Client: A lone tryptophan sits in the site I want to bind on bacterial 4-diphosphocytidyl-2-C-methyl-D-erythritol kinase.

The target is: MRILSLRSPAKVNLFLEVTGKREDGYHNLESILDTVSLYDLITLKENPGRIKVSLIKGSTPMDWTDLPQEKNLAYQAALLLKSEFKINRGVEIKIEKHISLSSGLGGGSSNAATVLLGLNKLWRINLPSEKLLGLAAKLGSDVPFFIKKGRCLARGRGEILFPLSPFPEIWYVIIVPEIKISTGDVYRQLSSLDLTKRKNSIKILSALEKGDLDKIGRYLFNRLEEVSLGNYPEIGDYKECLKKSGVLGALMSGSGGSLFGIAKDSKDAAKIASRLTKGKVFVVRSKEE

My starting minibinder, 63 residues long, is: MKIRERPEDVVLETDDLEEFAEALDKFIHYGSLDFWREDGKIILVVQPENENDIGDIVSEAEQ

This is the structural model for those sequences.
């Protein structure tokens, strides 16, 4: 019986701009993604030939919907490897969920990437990273980021990745409201957006290079935030709570509704967190892996 | 403060804000922390980066 245990990290978006609308209806973007020390826990257990996904409630208080496992990206990742490489073995995938679903933190995409990495080892497929990135892109535009991890500038639909260095450590306080936001719905509403005034990432990239936490906080930007605030005004209330708690900057991650604030260091993060009274709160830091 | 050891983390439960603030400061260096409010209590989970630290976390929480 072969078993492998892995951590499946969350991310935040420090910068997200929509840089164009494609003729096929998709959007091009420029984003800075940062891997954070908030994890789902994944156990892969080899079995005779079936793929099974089991979701286990972690510490997050959330409602689950009983979706067919075939809709889970972790299932799809295992199936992709099985079909592409004619694997006659199966796996039981147990996921202890700590990253809230549909919260802008990338949990599902991270789970898919983690399963690709884990089964590459467990099933001894031994694919190089470039091949794994190609397979990850088939599963979703965000999945390749979770193969690379660390901090990346992302372009295209999010799949074209440029690792960033140097890698200054950032401490985050994350609030996860009890709301679920469809990423697709946010992008559909964005289709009427005025594209004449774009933010560029030059200032925040320079701040990241220098480790200037005050400027990183000042230059946080997310184009999707105004759409989500329009639909869910309570995101604005959470953002104000973070601002009042003493963060260097506050922003919605991805399509939301999670919000994060940047702290000066770990002690500052703990102080900030102690002032927050609403939502589920995480105190985490950036992770290179 | 109630303490519950789990295989990969430690769960702390308190209704005292000073006890909660002290726990945040005390345990943040082990890894990540998460908390929420439930039934008038604060549930704090300490998830260490090194699972070998769980025993130390429990011992320190009991002090």

Consultant: That is target W171, against which binder I28 rests. Nearby, binder L33 and F35 pair backbone to backbone with the target strand carrying V283 and V281. Every structure and outcome here comes from computed predictions, not measurement. Each step changes the best binder so far, the template.

Client: Binder E8 rests on target L41, and D9 lies near the like charge of target E96. If the template acquires E8R and D9E, which way does binding move?

Consultant: Upward, by prediction, so both carry forward. R8 keeps the L41 contact. E9, still near E96, hydrogen bonds to target S59's side chain and backbone, perhaps through its longer reach. Binder R6 also bonds to S59, D34 trades target K280 for T60, and S32 loses its bond to target S37. Neither change earns separate credit.

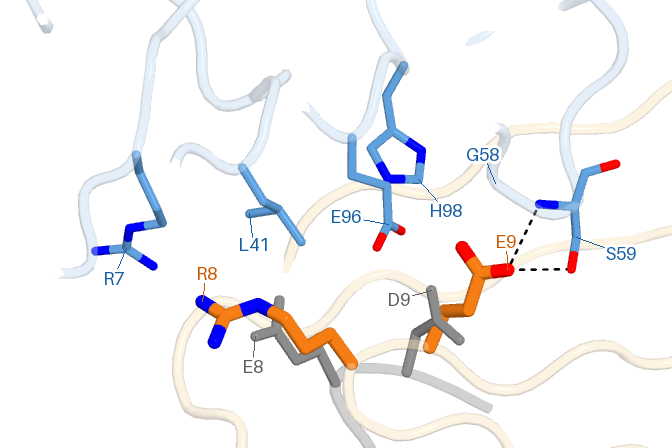
D9E and E8R near target L41, S59 and E96, with old side chains gray, new ones orange and target residues blue. Only one of the repeated predictions is pictured each time, with dashes for its possible hydrogen bonds; the text goes by what most predictions agree on, which may be fewer bonds.

Client: R6 touches target G58 and bonds to S59, while W36 lies against target T60 and P61. Do R6Q and W36I strengthen the hold?

Consultant: No, predicted binding gets far weaker, with no reliable placement of the binder. Losing both arginine's reach and tryptophan's broad ring may leave this target loop unsupported.

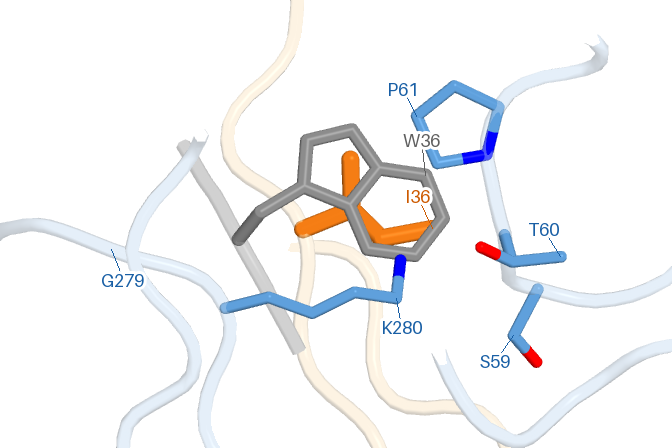
W36I beside target T60, P61 and K280.

Client: F35's ring sits against target A273 and V281. Would I regret ordering F35H?

Consultant: No, predicted binding improves greatly, and H35 joins the template. Histidine keeps the packing and strand pairing while bonding to the backbone of target A273 and L276, though binder R37 loses its own L276 bond. This niche apparently suits a ring with polar edges.

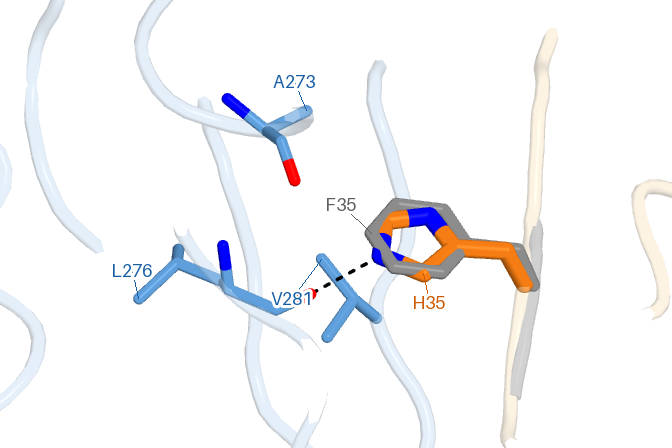
F35H among target A273, L276 and V281.

Client: R6 still bonds to target S59. How would you describe the impact of R6Q alone?

Consultant: Negative, the predictions say. Glutamine finds no lasting target contact, so the cost probably comes from giving up that bond with nothing in return.

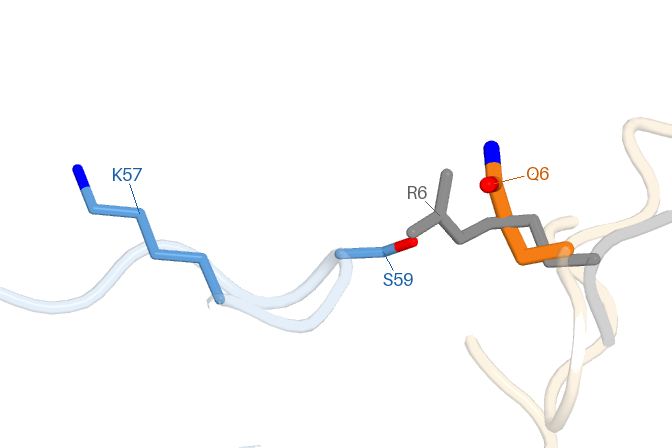
R6Q near target K57 and S59.

Client: Does the binder do better with R6E and F20Y, changing that same arginine and the ring resting on target S274?

Consultant: No, it is predicted to bind far worse, and its position becomes uncertain. The charge reversal or the added hydroxyl could be responsible.

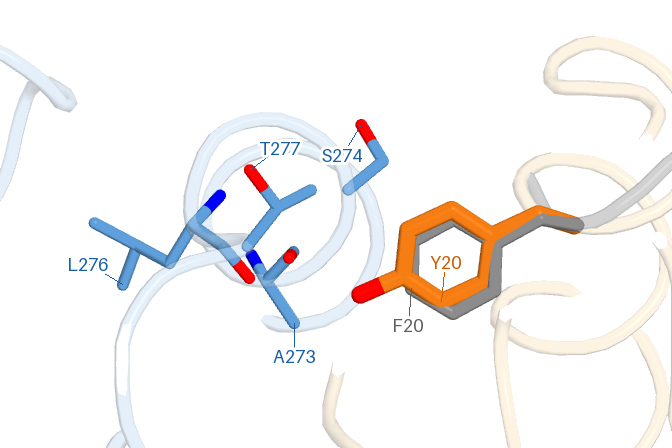
F20Y laid onto the template's pose, near target A273, S274 and T277.

Client: E9 bonds to target S59, and F20 touches target S274. Is E9M with F20W a downgrade?

Consultant: Yes, a large predicted downgrade, leaving no trustworthy contacts to read. Methionine cannot replace glutamate's hydrogen bonds, and tryptophan may crowd the target helix.

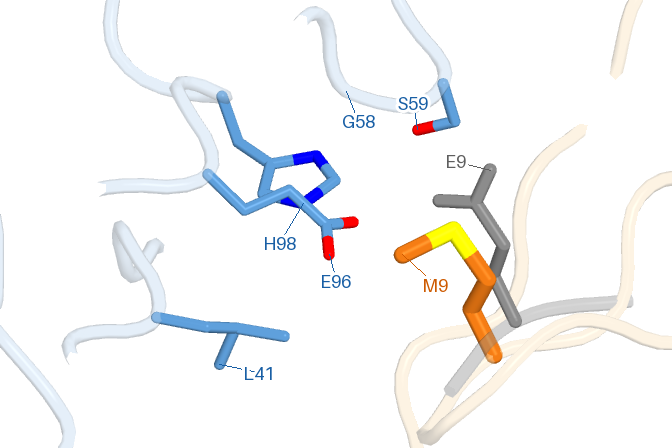
E9M near target S59, E96 and H98.

Client: L33 pairs with and leans on target V283. Q47 bonds to target H98 and the Y39 backbone. Where would L33M with Q47L move binding?

Consultant: Sharply downward, by prediction. M33 keeps the backbone pairing but loses the packing, L47 touches H98 without either hydrogen bond, and binder W36 leaves target K280. Both shape and polarity plausibly matter here.

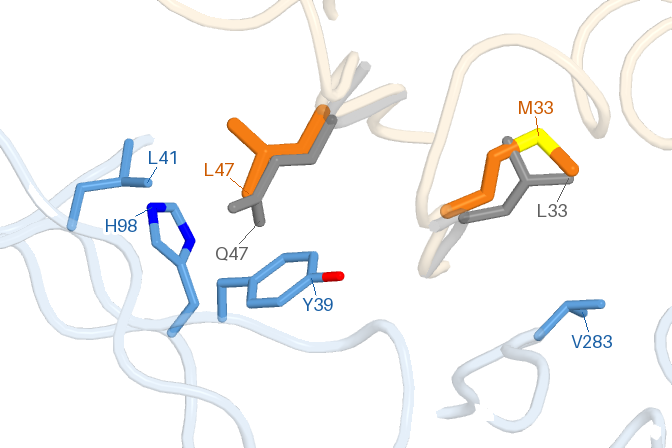
Q47L and L33M with target Y39, H98 and V283.

Client: E49 forms salt bridges with target R285 and K287, plus a backbone bond to target R7. Does E49Q, with Q47L again beside target H98, strengthen the hold?

Consultant: No, modelled binding is much weaker, and no dependable arrangement emerges. Neutral glutamine cannot form salt bridges, but Q47L may share the blame.

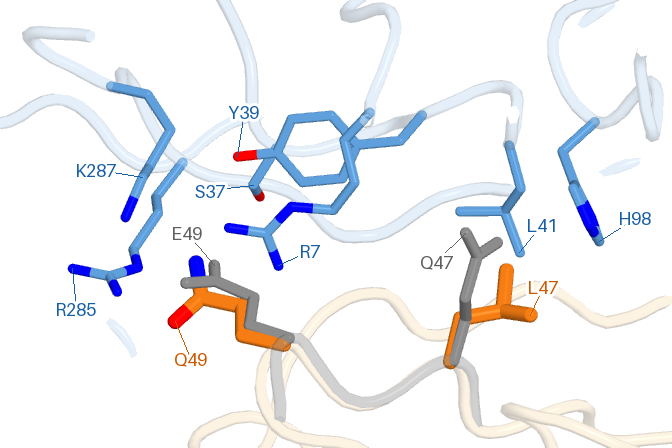
E49Q and Q47L laid onto the template's pose, near target H98, R285 and K287.

Client: H35 nestles among target A273, L276 and V281, and W36 covers target T60, P61 and K280. Would I regret H35R with W36N?

Consultant: Probably, as predicted binding is far worse. The binder shifts, with R35 only grazing target V281 and N36 settling against it. Its first helix gains contacts with target A270, K267 and W171, but R6 and E9 lose their bonds to target S59. The two rings may help set the binder's orientation.

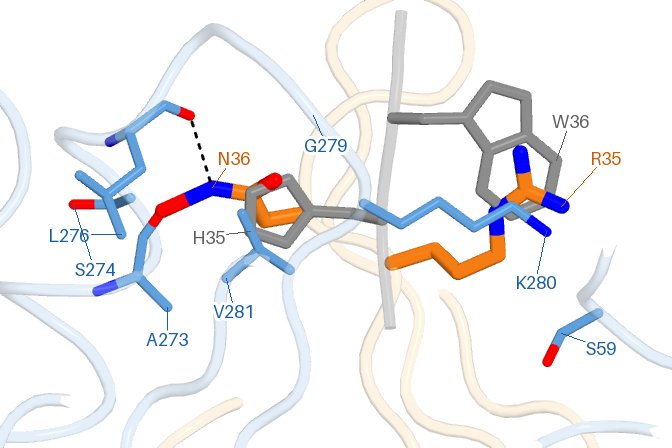
H35R and W36N near target A273, L276, K280 and V281.

Client: A21 skims target S274, and L33 lies along target V283. What is the impact of A21I with L33F?

Consultant: Strongly negative in the predictions, which give no clear docking. Both side chains grow, so crowding is a reasonable guess.

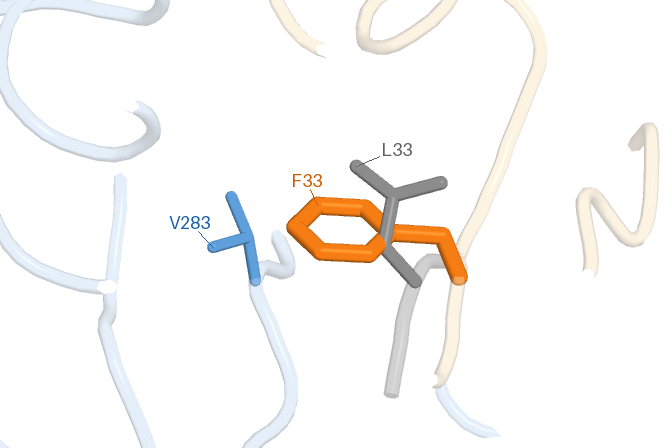
L33F beside target V283.

Client: R37 leans on target T277, while E51 has no consistent target partner. Is binding better with R37V and E51P?

Consultant: Yes, it is predicted to be better, and both enter the template. V37 still touches T277 and P51 still lacks a steady partner, so the contacts don't explain the gain.

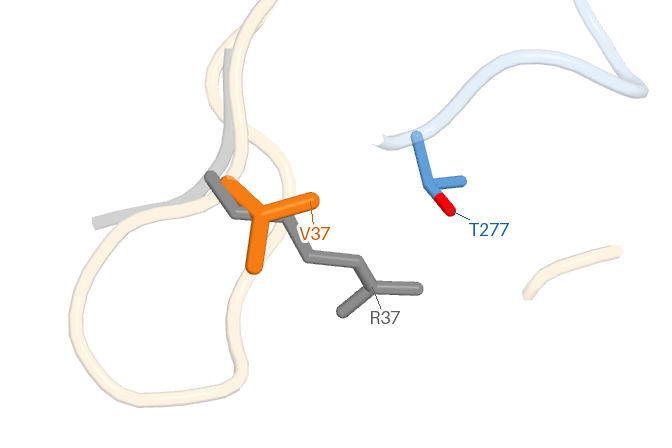
R37V beside target T277.

Client: S32 only brushes target S37, V283 and V284. Should S32Y count as a downgrade?

Consultant: Yes, a severe one by prediction, with no settled fit. The light contact may reflect a narrow gap that admits serine but not tyrosine's ring.

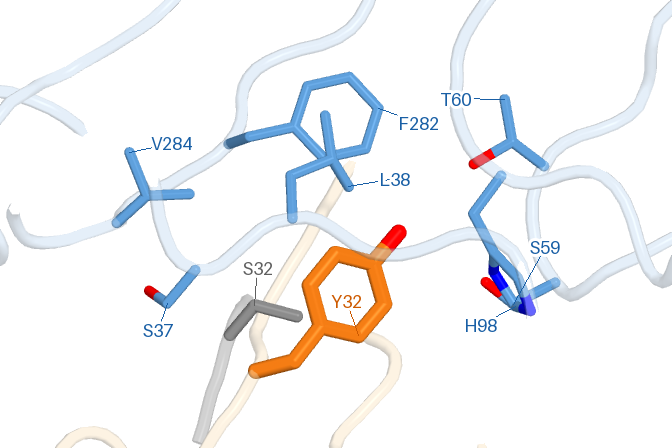
S32Y near target S37, F282 and V284.

Client: E9 bonds to target S59, and W36 spans target T60, P61 and K280. Which way would E9Q with W36L take binding?

Consultant: Far downward, as computed, and the binder's location is unresolved. Glutamine may be a poorer partner for S59 and leucine offers less surface than tryptophan, but this step cannot separate them.

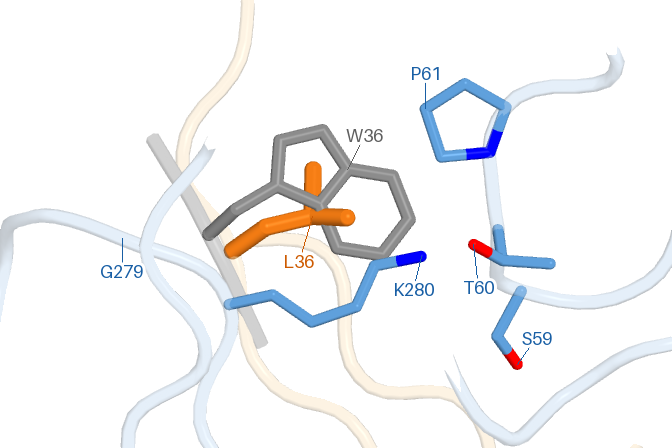
W36L beside target T60, P61 and K280.

Client: S32 sits lightly by target S37, while H35 touches target A273 and V281 and bonds to the L276 backbone. Do S32A and H35E tighten the hold?

Consultant: No, expected binding is far weaker, without a credible bound arrangement. Glutamate has no ring and ordinarily cannot donate a hydrogen bond to a backbone carbonyl. Losing serine's hydroxyl may also count.

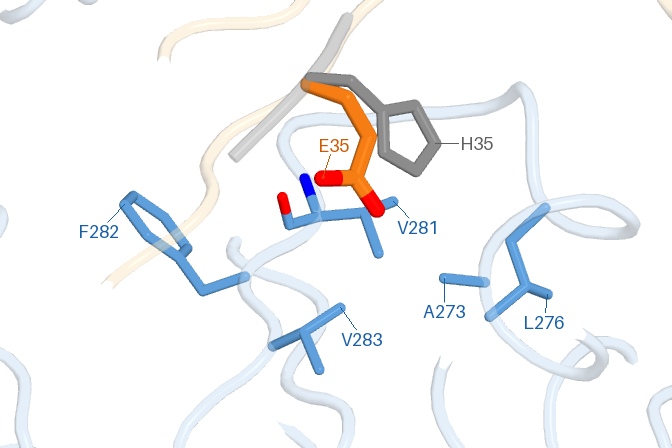
H35E laid onto the template's pose, among target A273, L276 and V281.

Client: R6 bonds to target S59, and V45 just reaches target S59 and T60. Would I regret ordering R6T with V45N?

Consultant: No, predicted binding improves, and both carry forward. T6 only grazes S59, but N45 bonds to T60. Binder S32 regains its bond to the target S37 backbone, and W36 gains contact with S59. These additions may repay the lost arginine bond, which went uncompensated with R6Q, though neither change is tested alone.

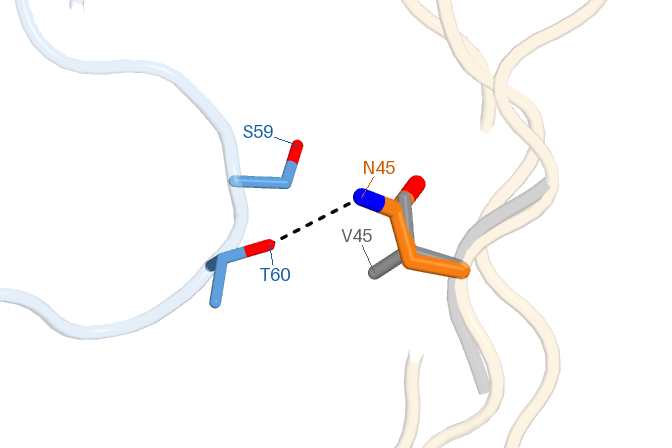
V45N beside target S59 and T60.

Client: R8 rests on target L41. How would you describe the impact of R8M?

Consultant: Negligible by prediction, so the template keeps R8. Methionine rests on L41 too, suggesting this contact depends more on a long, flexible side chain than on positive charge.

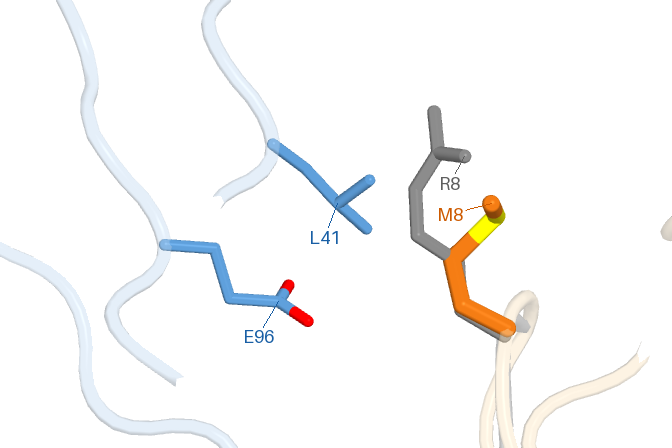
R8M near target L41 and E96.

Client: E9 bonds to target S59 and touches H98, while H35 bonds to the backbone of target A273 and L276. Is binding better with E9H and H35I?

Consultant: No, it is predicted to be far worse, with no convincing placement. Isoleucine's side chain cannot hydrogen bond, and histidine may not match glutamate's geometry at S59.

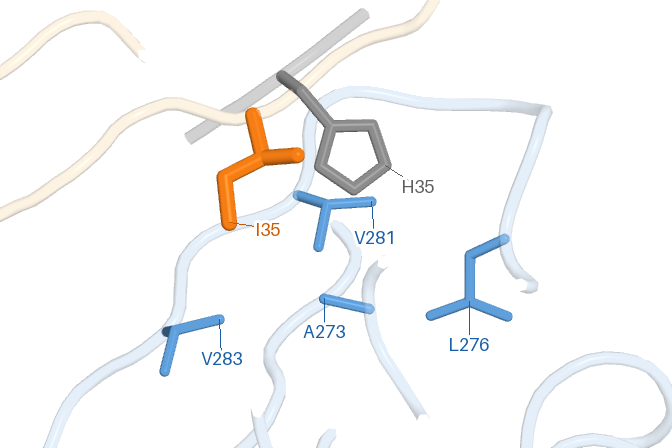
H35I among target A273, L276 and V281.

Client: Which design comes out best overall?

Consultant: The template carrying R6T, E8R, D9E, F35H, R37V, V45N and E51P. It is predicted to bind far better than the start, with a well-defined modelled interface.

Its sequence is: MKIRETPREVVLETDDLEEFAEALDKFIHYGSLDHWVEDGKIILNVQPENPNDIGDIVSEAEQ

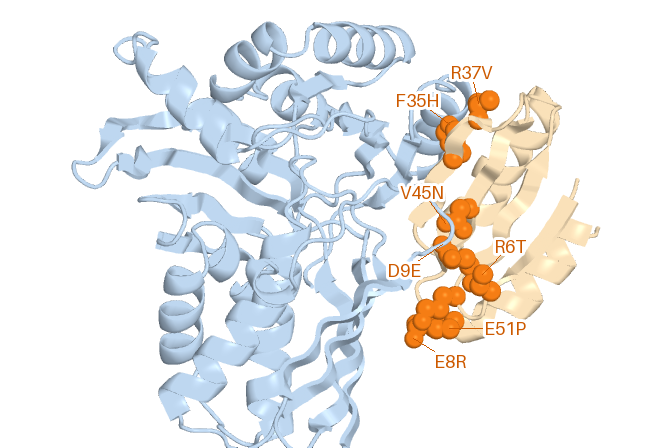
The whole final complex, with the target pale blue, the binder pale orange and side chains that differ from the start as orange spheres.

Client: So what does this target want from a binder?

Consultant: The predictions favor a binder strand that pairs with target V283 and V281 through positions 33 and 35. Histidine at 35 has the clearest support, offering both a flat ring and hydrogen bonds to the target backbone. Around it, they favor small serine at 32, leucine at 33 and broad tryptophan at 36, with hydrophobic F20, L24 and I28 covering the target helix and W171.

At the target's S59 and T60 loop, they favor hydrogen bonding partners, here binder E9, D34 and N45. Binder Q47 supplies an amide for target H98, and E49 a negative charge for target R285 and K287. Binder position 8 accepts arginine or methionine.

They argue against bulk at 32 and against dropping a bond to target S59 without compensation. Variants that remove the rings at 35 or 36, enlarge 20 or 33, or replace E9, Q47 or E49 also fare poorly, although those warnings rest on paired changes.